Nanobody design against a DUF952 domain-containing protein

The target was a DUF952 domain-containing protein from Alphaproteobacteria.

Target sequence: MTTKTAFRLATPDRWSEVMAAGSFAGDPHDVADGFIHLSAADQVEGTLVKHYNDHERLLLVEIDLSALGETVVWEKSRGGALFPHVYGEIPVSAVRGMRHVRRNEEGDWILPADLESRS

Starting nanobody (numbered sequentially along the chain): QVQLQESGGGTVQPGGSLKLSCSAAPEVVEISPILGWFRQAPGQEREFVAGIIWKVGTAYYADSVKGRFTISRDNAMNAVYLQMNSVKAEDTAVYYCAAKKSVSLDFSPEKFRYWGQGTQVTVSS

This is the structural model for those sequences.
Amino acid sequence: MTTKTAFRLATPDRWSEVMAAGSFAGDPHDVADGFIHLSAADQVEGTLVKHYNDHERLLLVEIDLSALGETVVWEKSRGGALFPHVYGEIPVSAVRGMRHVRRNEEGDWILPADLESRS
Amino acid sequence: QVQLQESGGGTVQPGGSLKLSCSAAPEVVEISPILGWFRQAPGQEREFVAGIIWKVGTAYYADSVKGRFTISRDNAMNAVYLQMNSVKAEDTAVYYCAAKKSVSLDFSPEKFRYWGQGTQVTVSS
């Protein structure tokens, strides 16, 4: 069994609600698709650019995929690449960490350097 | 357009067995990560019986039916089943197939978007 990590982007306010509830059941777009979207380490920047154009700061939430077991299915998404999809809730006990991400002065997202080493 | 259709209801003696089927329209299965069974006895509210995560087959049960009922699904037939074993008088109810658009494990009836018409199960004493 290989331990793997994937990531969820969220506003701090939204993630506070999740932590208080004890689990994450998805945002409206996850409900529309029927599963929770996560990003692999090398997909985080693409997700930021495509879906978070109007944000300056977000939380990058690290999820332990091994804690989610067979509910994680890697499937093709837009662009043809495989993305981790979660067919179930994500309990807060699966959260390994949370880090802030923000834009630099040029408007580019600054990501933690160690994302891929942790996946 | 029929979205969920139950079948297999009937009369069964206490301790007997019965298998319910639910046929789901392809579009319901496509957008509904969880399908399940509810039941409603006369004068009672609908109560959760069993649920299944369609994609991966993980099953959930109400405490009152654990060990006696089994939920399963057939991806090719777009069908969900409820195998009812060791039935009791208290299992008498109309059984409904239902589907929800969220992976939430809140099995309250108001969280389910799609409902079948129901099939009667009667455990005769």

All structures and binding outcomes here are in silico predictions, not measurements.

The first mutant, E110S in the binder's CDR3, ranked about the same as the starting design. It replaced a negatively charged side chain with a small polar one. Neither version had a reliable placement on the target, so no contacts could be compared, and the starting design was kept.

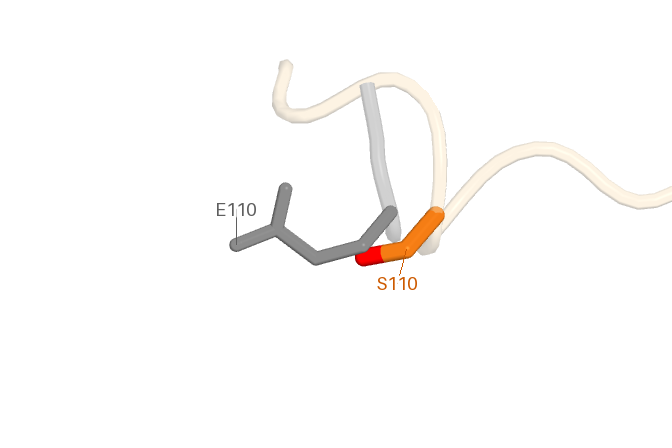
E110S, with no target residue near enough to draw; close-ups show the old side chain in gray, the new one in orange and target residues in blue. Here and below, any dashes link polar atoms that lie close in one sampled model; the text follows the consensus of the predictions, so the two can differ.

K55F, in CDR2, ranked worse than the starting design and was dropped. The mutation exchanged a flexible, positively charged lysine for an uncharged aromatic ring. The binding position was uncertain with either residue, so the loss could not be traced to a particular contact.

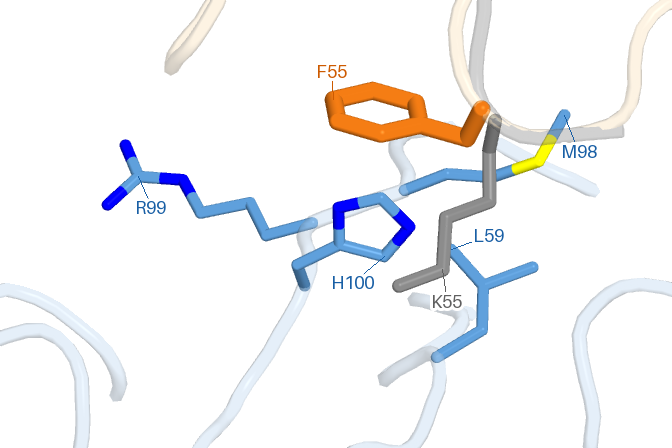
K55F, with the old binder laid onto the new pose and target Leu59, Met98, Arg99 and His100 drawn.

V56I+L105S left the ranking essentially unchanged. The pair added a carbon to a hydrophobic CDR2 residue and made a hydrophobic CDR3 residue small and polar. The binder still had no settled position, and neither mutation was kept.

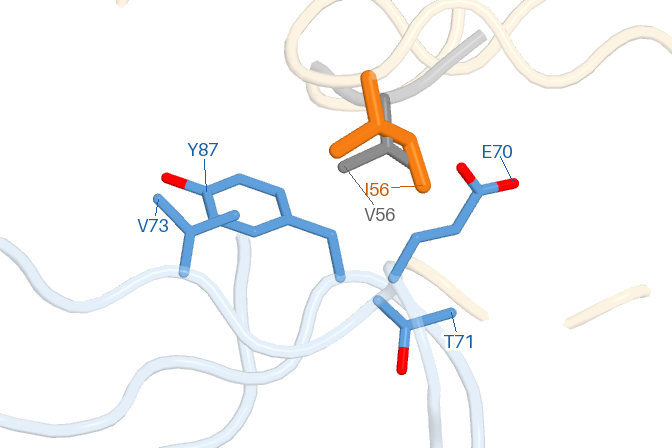
V56I with target Glu70, Thr71, Val73 and Tyr87.

V103Q, in CDR3, also ranked level with the starting design and was set aside. A longer, polar amide replaced the branched hydrocarbon of valine. With no dependable complex before or after, the tie said little about what this position would need in a formed interface.

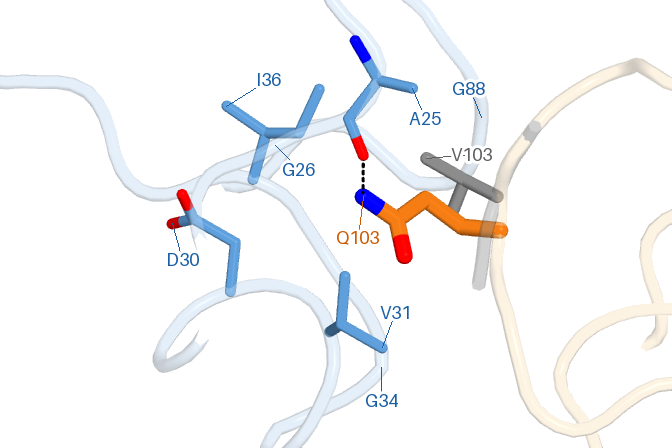
V103Q with target residues including Ala25, Val31, Ile36 and Gly88.

T58V, in CDR2, ranked better and became the best design so far. The binder now had a credible placement, in which its Val58 lightly brushed Glu70 and Thr71 in a target loop. Valine has nearly the shape of threonine, with a methyl in place of the hydroxyl, so a less polar surface may have suited the edge of this site. Such faint contacts did not fully explain the gain.

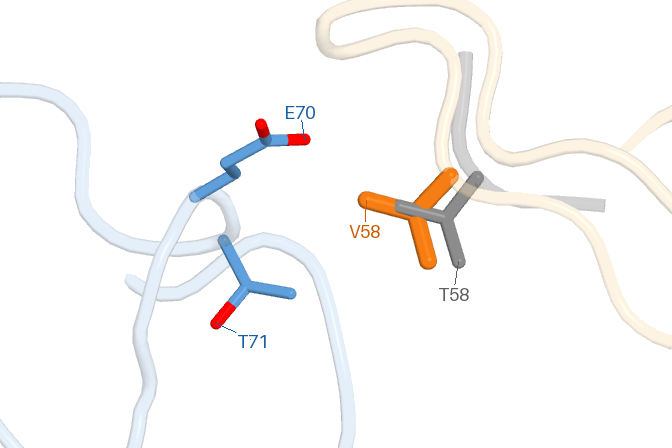
T58V with target Glu70 and Thr71.

With Val58 in place, V103A ranked far worse and was discarded. The binder's Val103 had rested against target Ile36, Tyr87 and Gly88, and with alanine the complex was no longer well defined. Losing two methyl groups probably left this largely nonpolar patch underfilled. Glutamine had made no difference at the same position, but it was tried when there was no stable interface to disrupt.

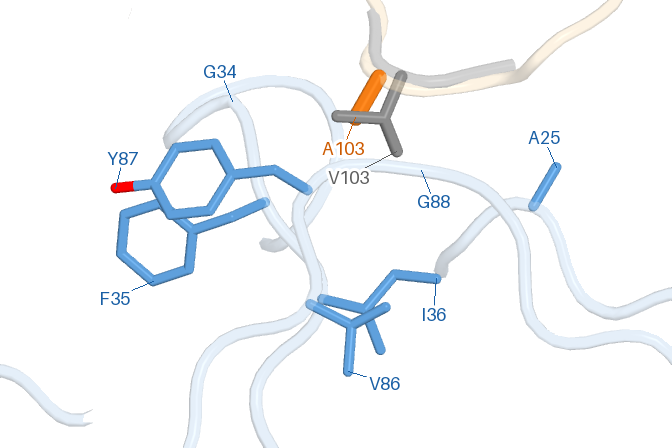
V103A with target residues including Ala25, Ile36, Tyr87 and Gly88.

I53L+K55D, both in CDR2, ranked far below the best design so far and was not kept. The binder's Ile53 and Lys55 had both lain against target Tyr87, and Lys55 had formed a salt bridge with target Glu75. The mutant had no reliable placement. Aspartate would put a negative charge near that glutamate and remove the long hydrocarbon stem that met the tyrosine. Leucine branches differently from isoleucine and may also have fitted less well, so the loss could not be assigned to either mutation alone.

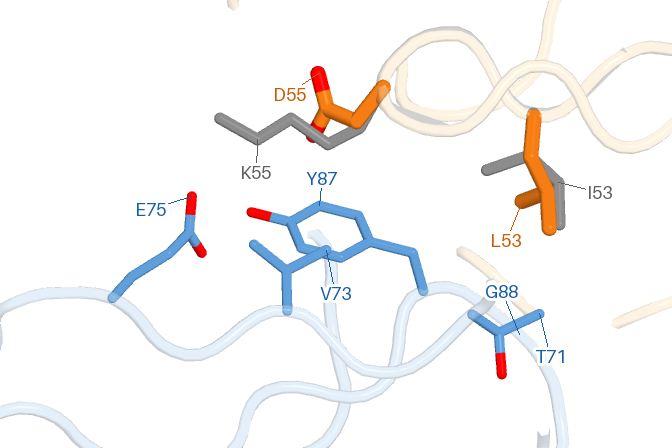
I53L+K55D laid onto the earlier design's pose, with target Thr71, Val73, Glu75, Tyr87 and Gly88.

S108T, in CDR3, made no real difference to the ranking and was left out. Neither serine nor threonine held a lasting contact with the target, so the extra methyl group apparently had nothing there to engage.

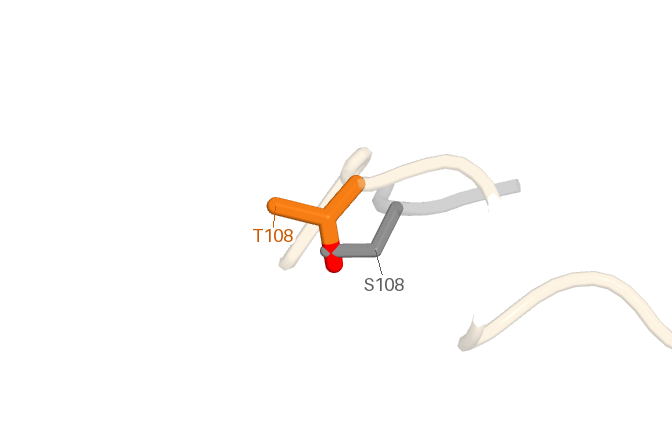
S108T, with no target residue close enough to draw.

V58F+S102F ranked far worse, and both mutations were dropped. The binder's Val58 had only grazed target Glu70 and Thr71, and its Ser102, in CDR3, had just reached Val31 in a target helix. With two phenylalanines, the binder lost its defined position. These peripheral sites may have lacked room for large rings, although one misfit could have been enough.

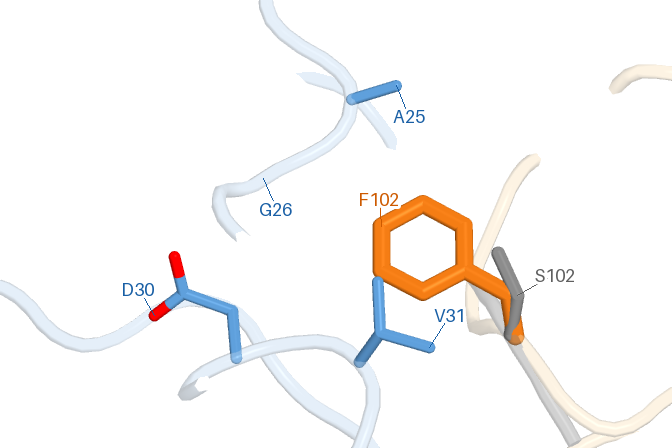
S102F with target Ala25, Gly26, Asp30 and Val31.

A59T+L105Y ranked far better and became the best design so far, retaining Val58. In CDR3, Leu105 had lain against target Glu89 and made a backbone hydrogen bond to it. Tyr105 kept both interactions and also covered target Gly88. Glycine has no side chain, so it can leave a stretch of backbone exposed for a flat ring to lie on. Binder position 59, in CDR2, made no persistent contact as either alanine or threonine. The contacts therefore pointed to the tyrosine, but the two mutations were never tested separately.

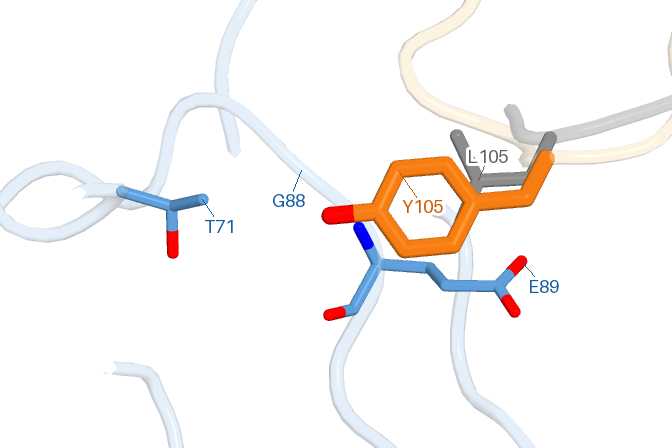
L105Y with target Thr71, Gly88 and Glu89.

For K55Y+Y105N, the ranking was far worse, and the previous design stood. The binder's Lys55 had packed against target Val73 and Tyr87 while pairing with Glu75, and its Tyr105 had covered target Gly88 and Glu89. The mutant could not be placed with confidence. Tyrosine at 55 could not form the salt bridge, and asparagine at 105 offered much less packing surface, so either might have been responsible. All three replacements of Lys55 had removed its positive charge and appeared in mutants that ranked worse, consistent with a need for that charge.

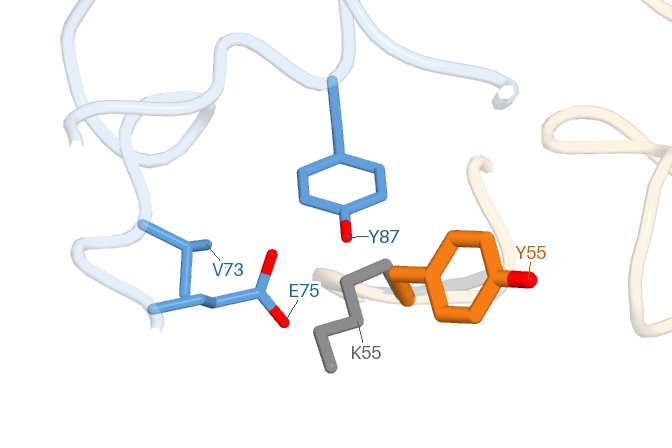
K55Y laid onto the earlier design's pose, with target Val73, Glu75 and Tyr87.

R113D, in CDR3, ranked on a par with the best design so far and was not adopted. Neither residue kept in touch with the target, which probably explains why even a charge reversal was tolerated.

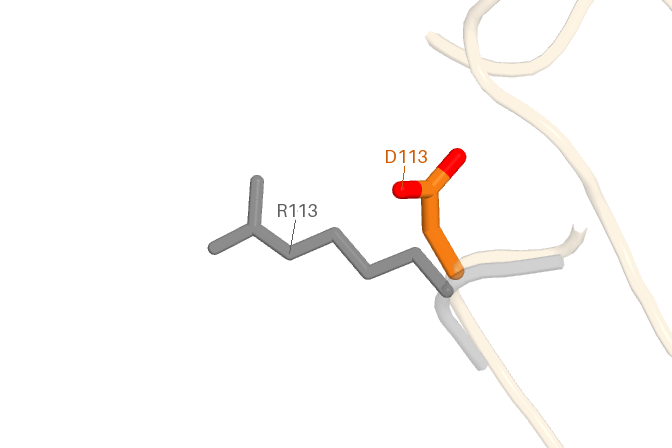
R113D, with no target residue within drawing range.

S108T was tried again, now alongside Thr59 and Tyr105, and the ranking once more held steady. This CDR3 position still had no regular contact with the target as either residue, and the serine stayed.

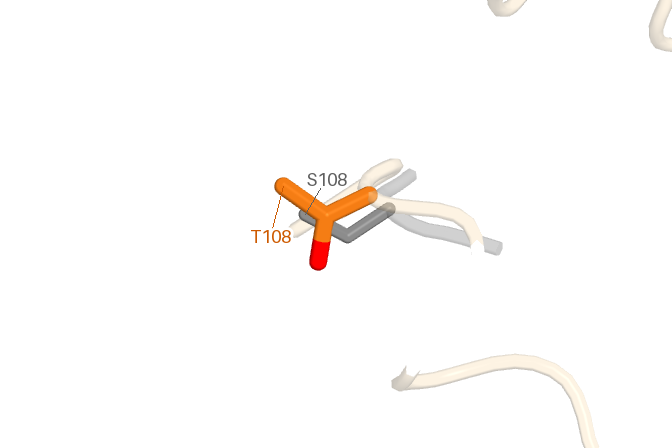
S108T in the Thr59 and Tyr105 background, with no target residue near enough to show.

K111Q, in CDR3, ranked better and was carried forward into the best design so far. It replaced a positive charge with a neutral amide. Neither side chain made a sustained contact with the target, so the contacts did not explain the improvement. An indirect effect on the loop's shape or charge was possible.

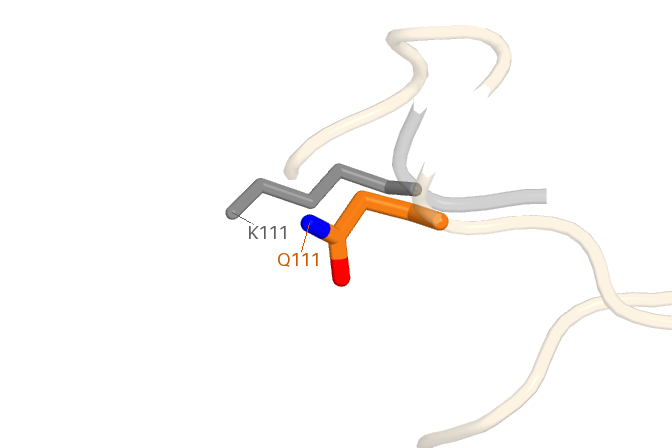
K111Q, with no target residue close enough to appear.

I53A, in CDR2, ranked far worse and was rejected. The binder's Ile53 had sat against target Tyr87, and trimming it to a methyl group left the binder without a dependable placement. This single mutation showed that the position mattered in its own right, probably because a branched hydrophobic side chain covered the tyrosine in a way that alanine could not.

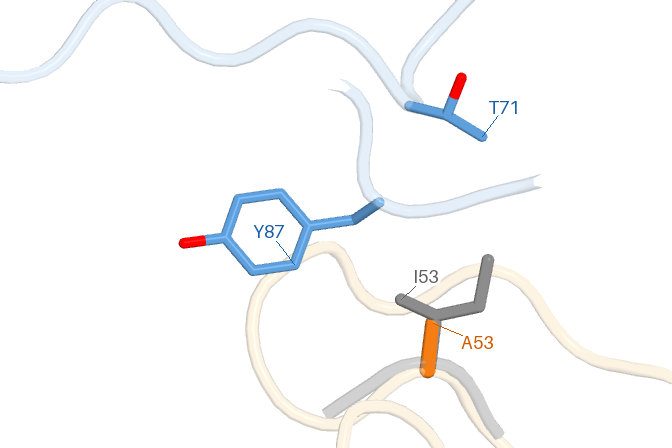
I53A laid onto the earlier design's pose, with target Thr71 and Tyr87.

I31L, in CDR1, ranked about the same as the best design so far and was not taken up. The binder's Ile31 had made a glancing contact with target Gly34, which leucine did not maintain. That contact apparently contributed little.

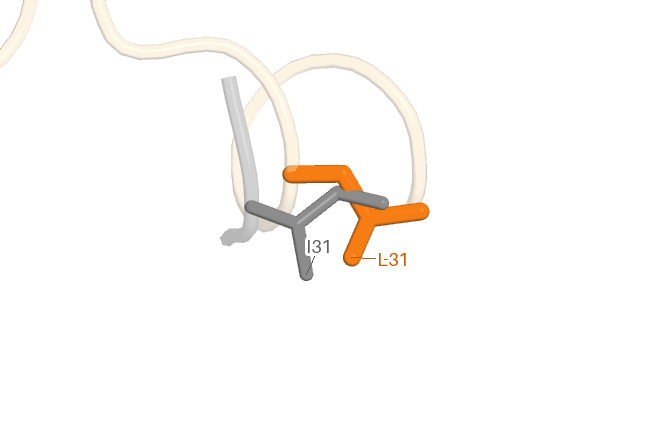
I31L, with no target residue near enough to be drawn.

The best design overall was T58V+A59T+L105Y+K111Q. It ranked far better than the starting design and had a confidently predicted interface.

Final nanobody: QVQLQESGGGTVQPGGSLKLSCSAAPEVVEISPILGWFRQAPGQEREFVAGIIWKVGVTYYADSVKGRFTISRDNAMNAVYLQMNSVKAEDTAVYYCAAKKSVSYDFSPEQFRYWGQGTQVTVSS

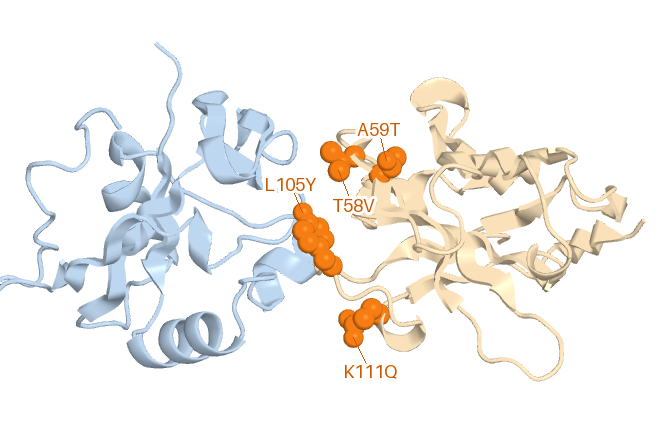
The final complex, with the target in pale blue, the binder in pale orange and the side chains that differ from the start as orange spheres.

The predictions favored a binder that gathered around target Tyr87, Gly88 and Glu89. Three binder residues met Tyr87: Ile53, Lys55 and Val103. Positions 53 and 103 were best served by branched hydrophobic side chains, with Val103 also reaching target Ala25, Ile36 and Gly88. Position 55 suited a long, positively charged side chain that could lie along target Val73 and Tyr87 and pair with Glu75. At 105, the favored residue was an aromatic tyrosine that covered target Gly88 and Glu89 and kept the backbone hydrogen bond to Glu89. The binder's Pro33, in CDR1, added packing against target Gly34 but was never varied. Outside this core, the predictions favored valine at 58 and glutamine at 111, while Thr59 was supported only together with Tyr105.

The changes to avoid, by the same predictions, were shrinking Ile53 or Val103 to alanine and replacing Lys55 with an aromatic or acidic residue. Phenylalanines at 58 and 102 and asparagine at 105 were also disfavored, though only within double mutants. The mutations tried at 31, 108 and 113 left predicted binding about where it was.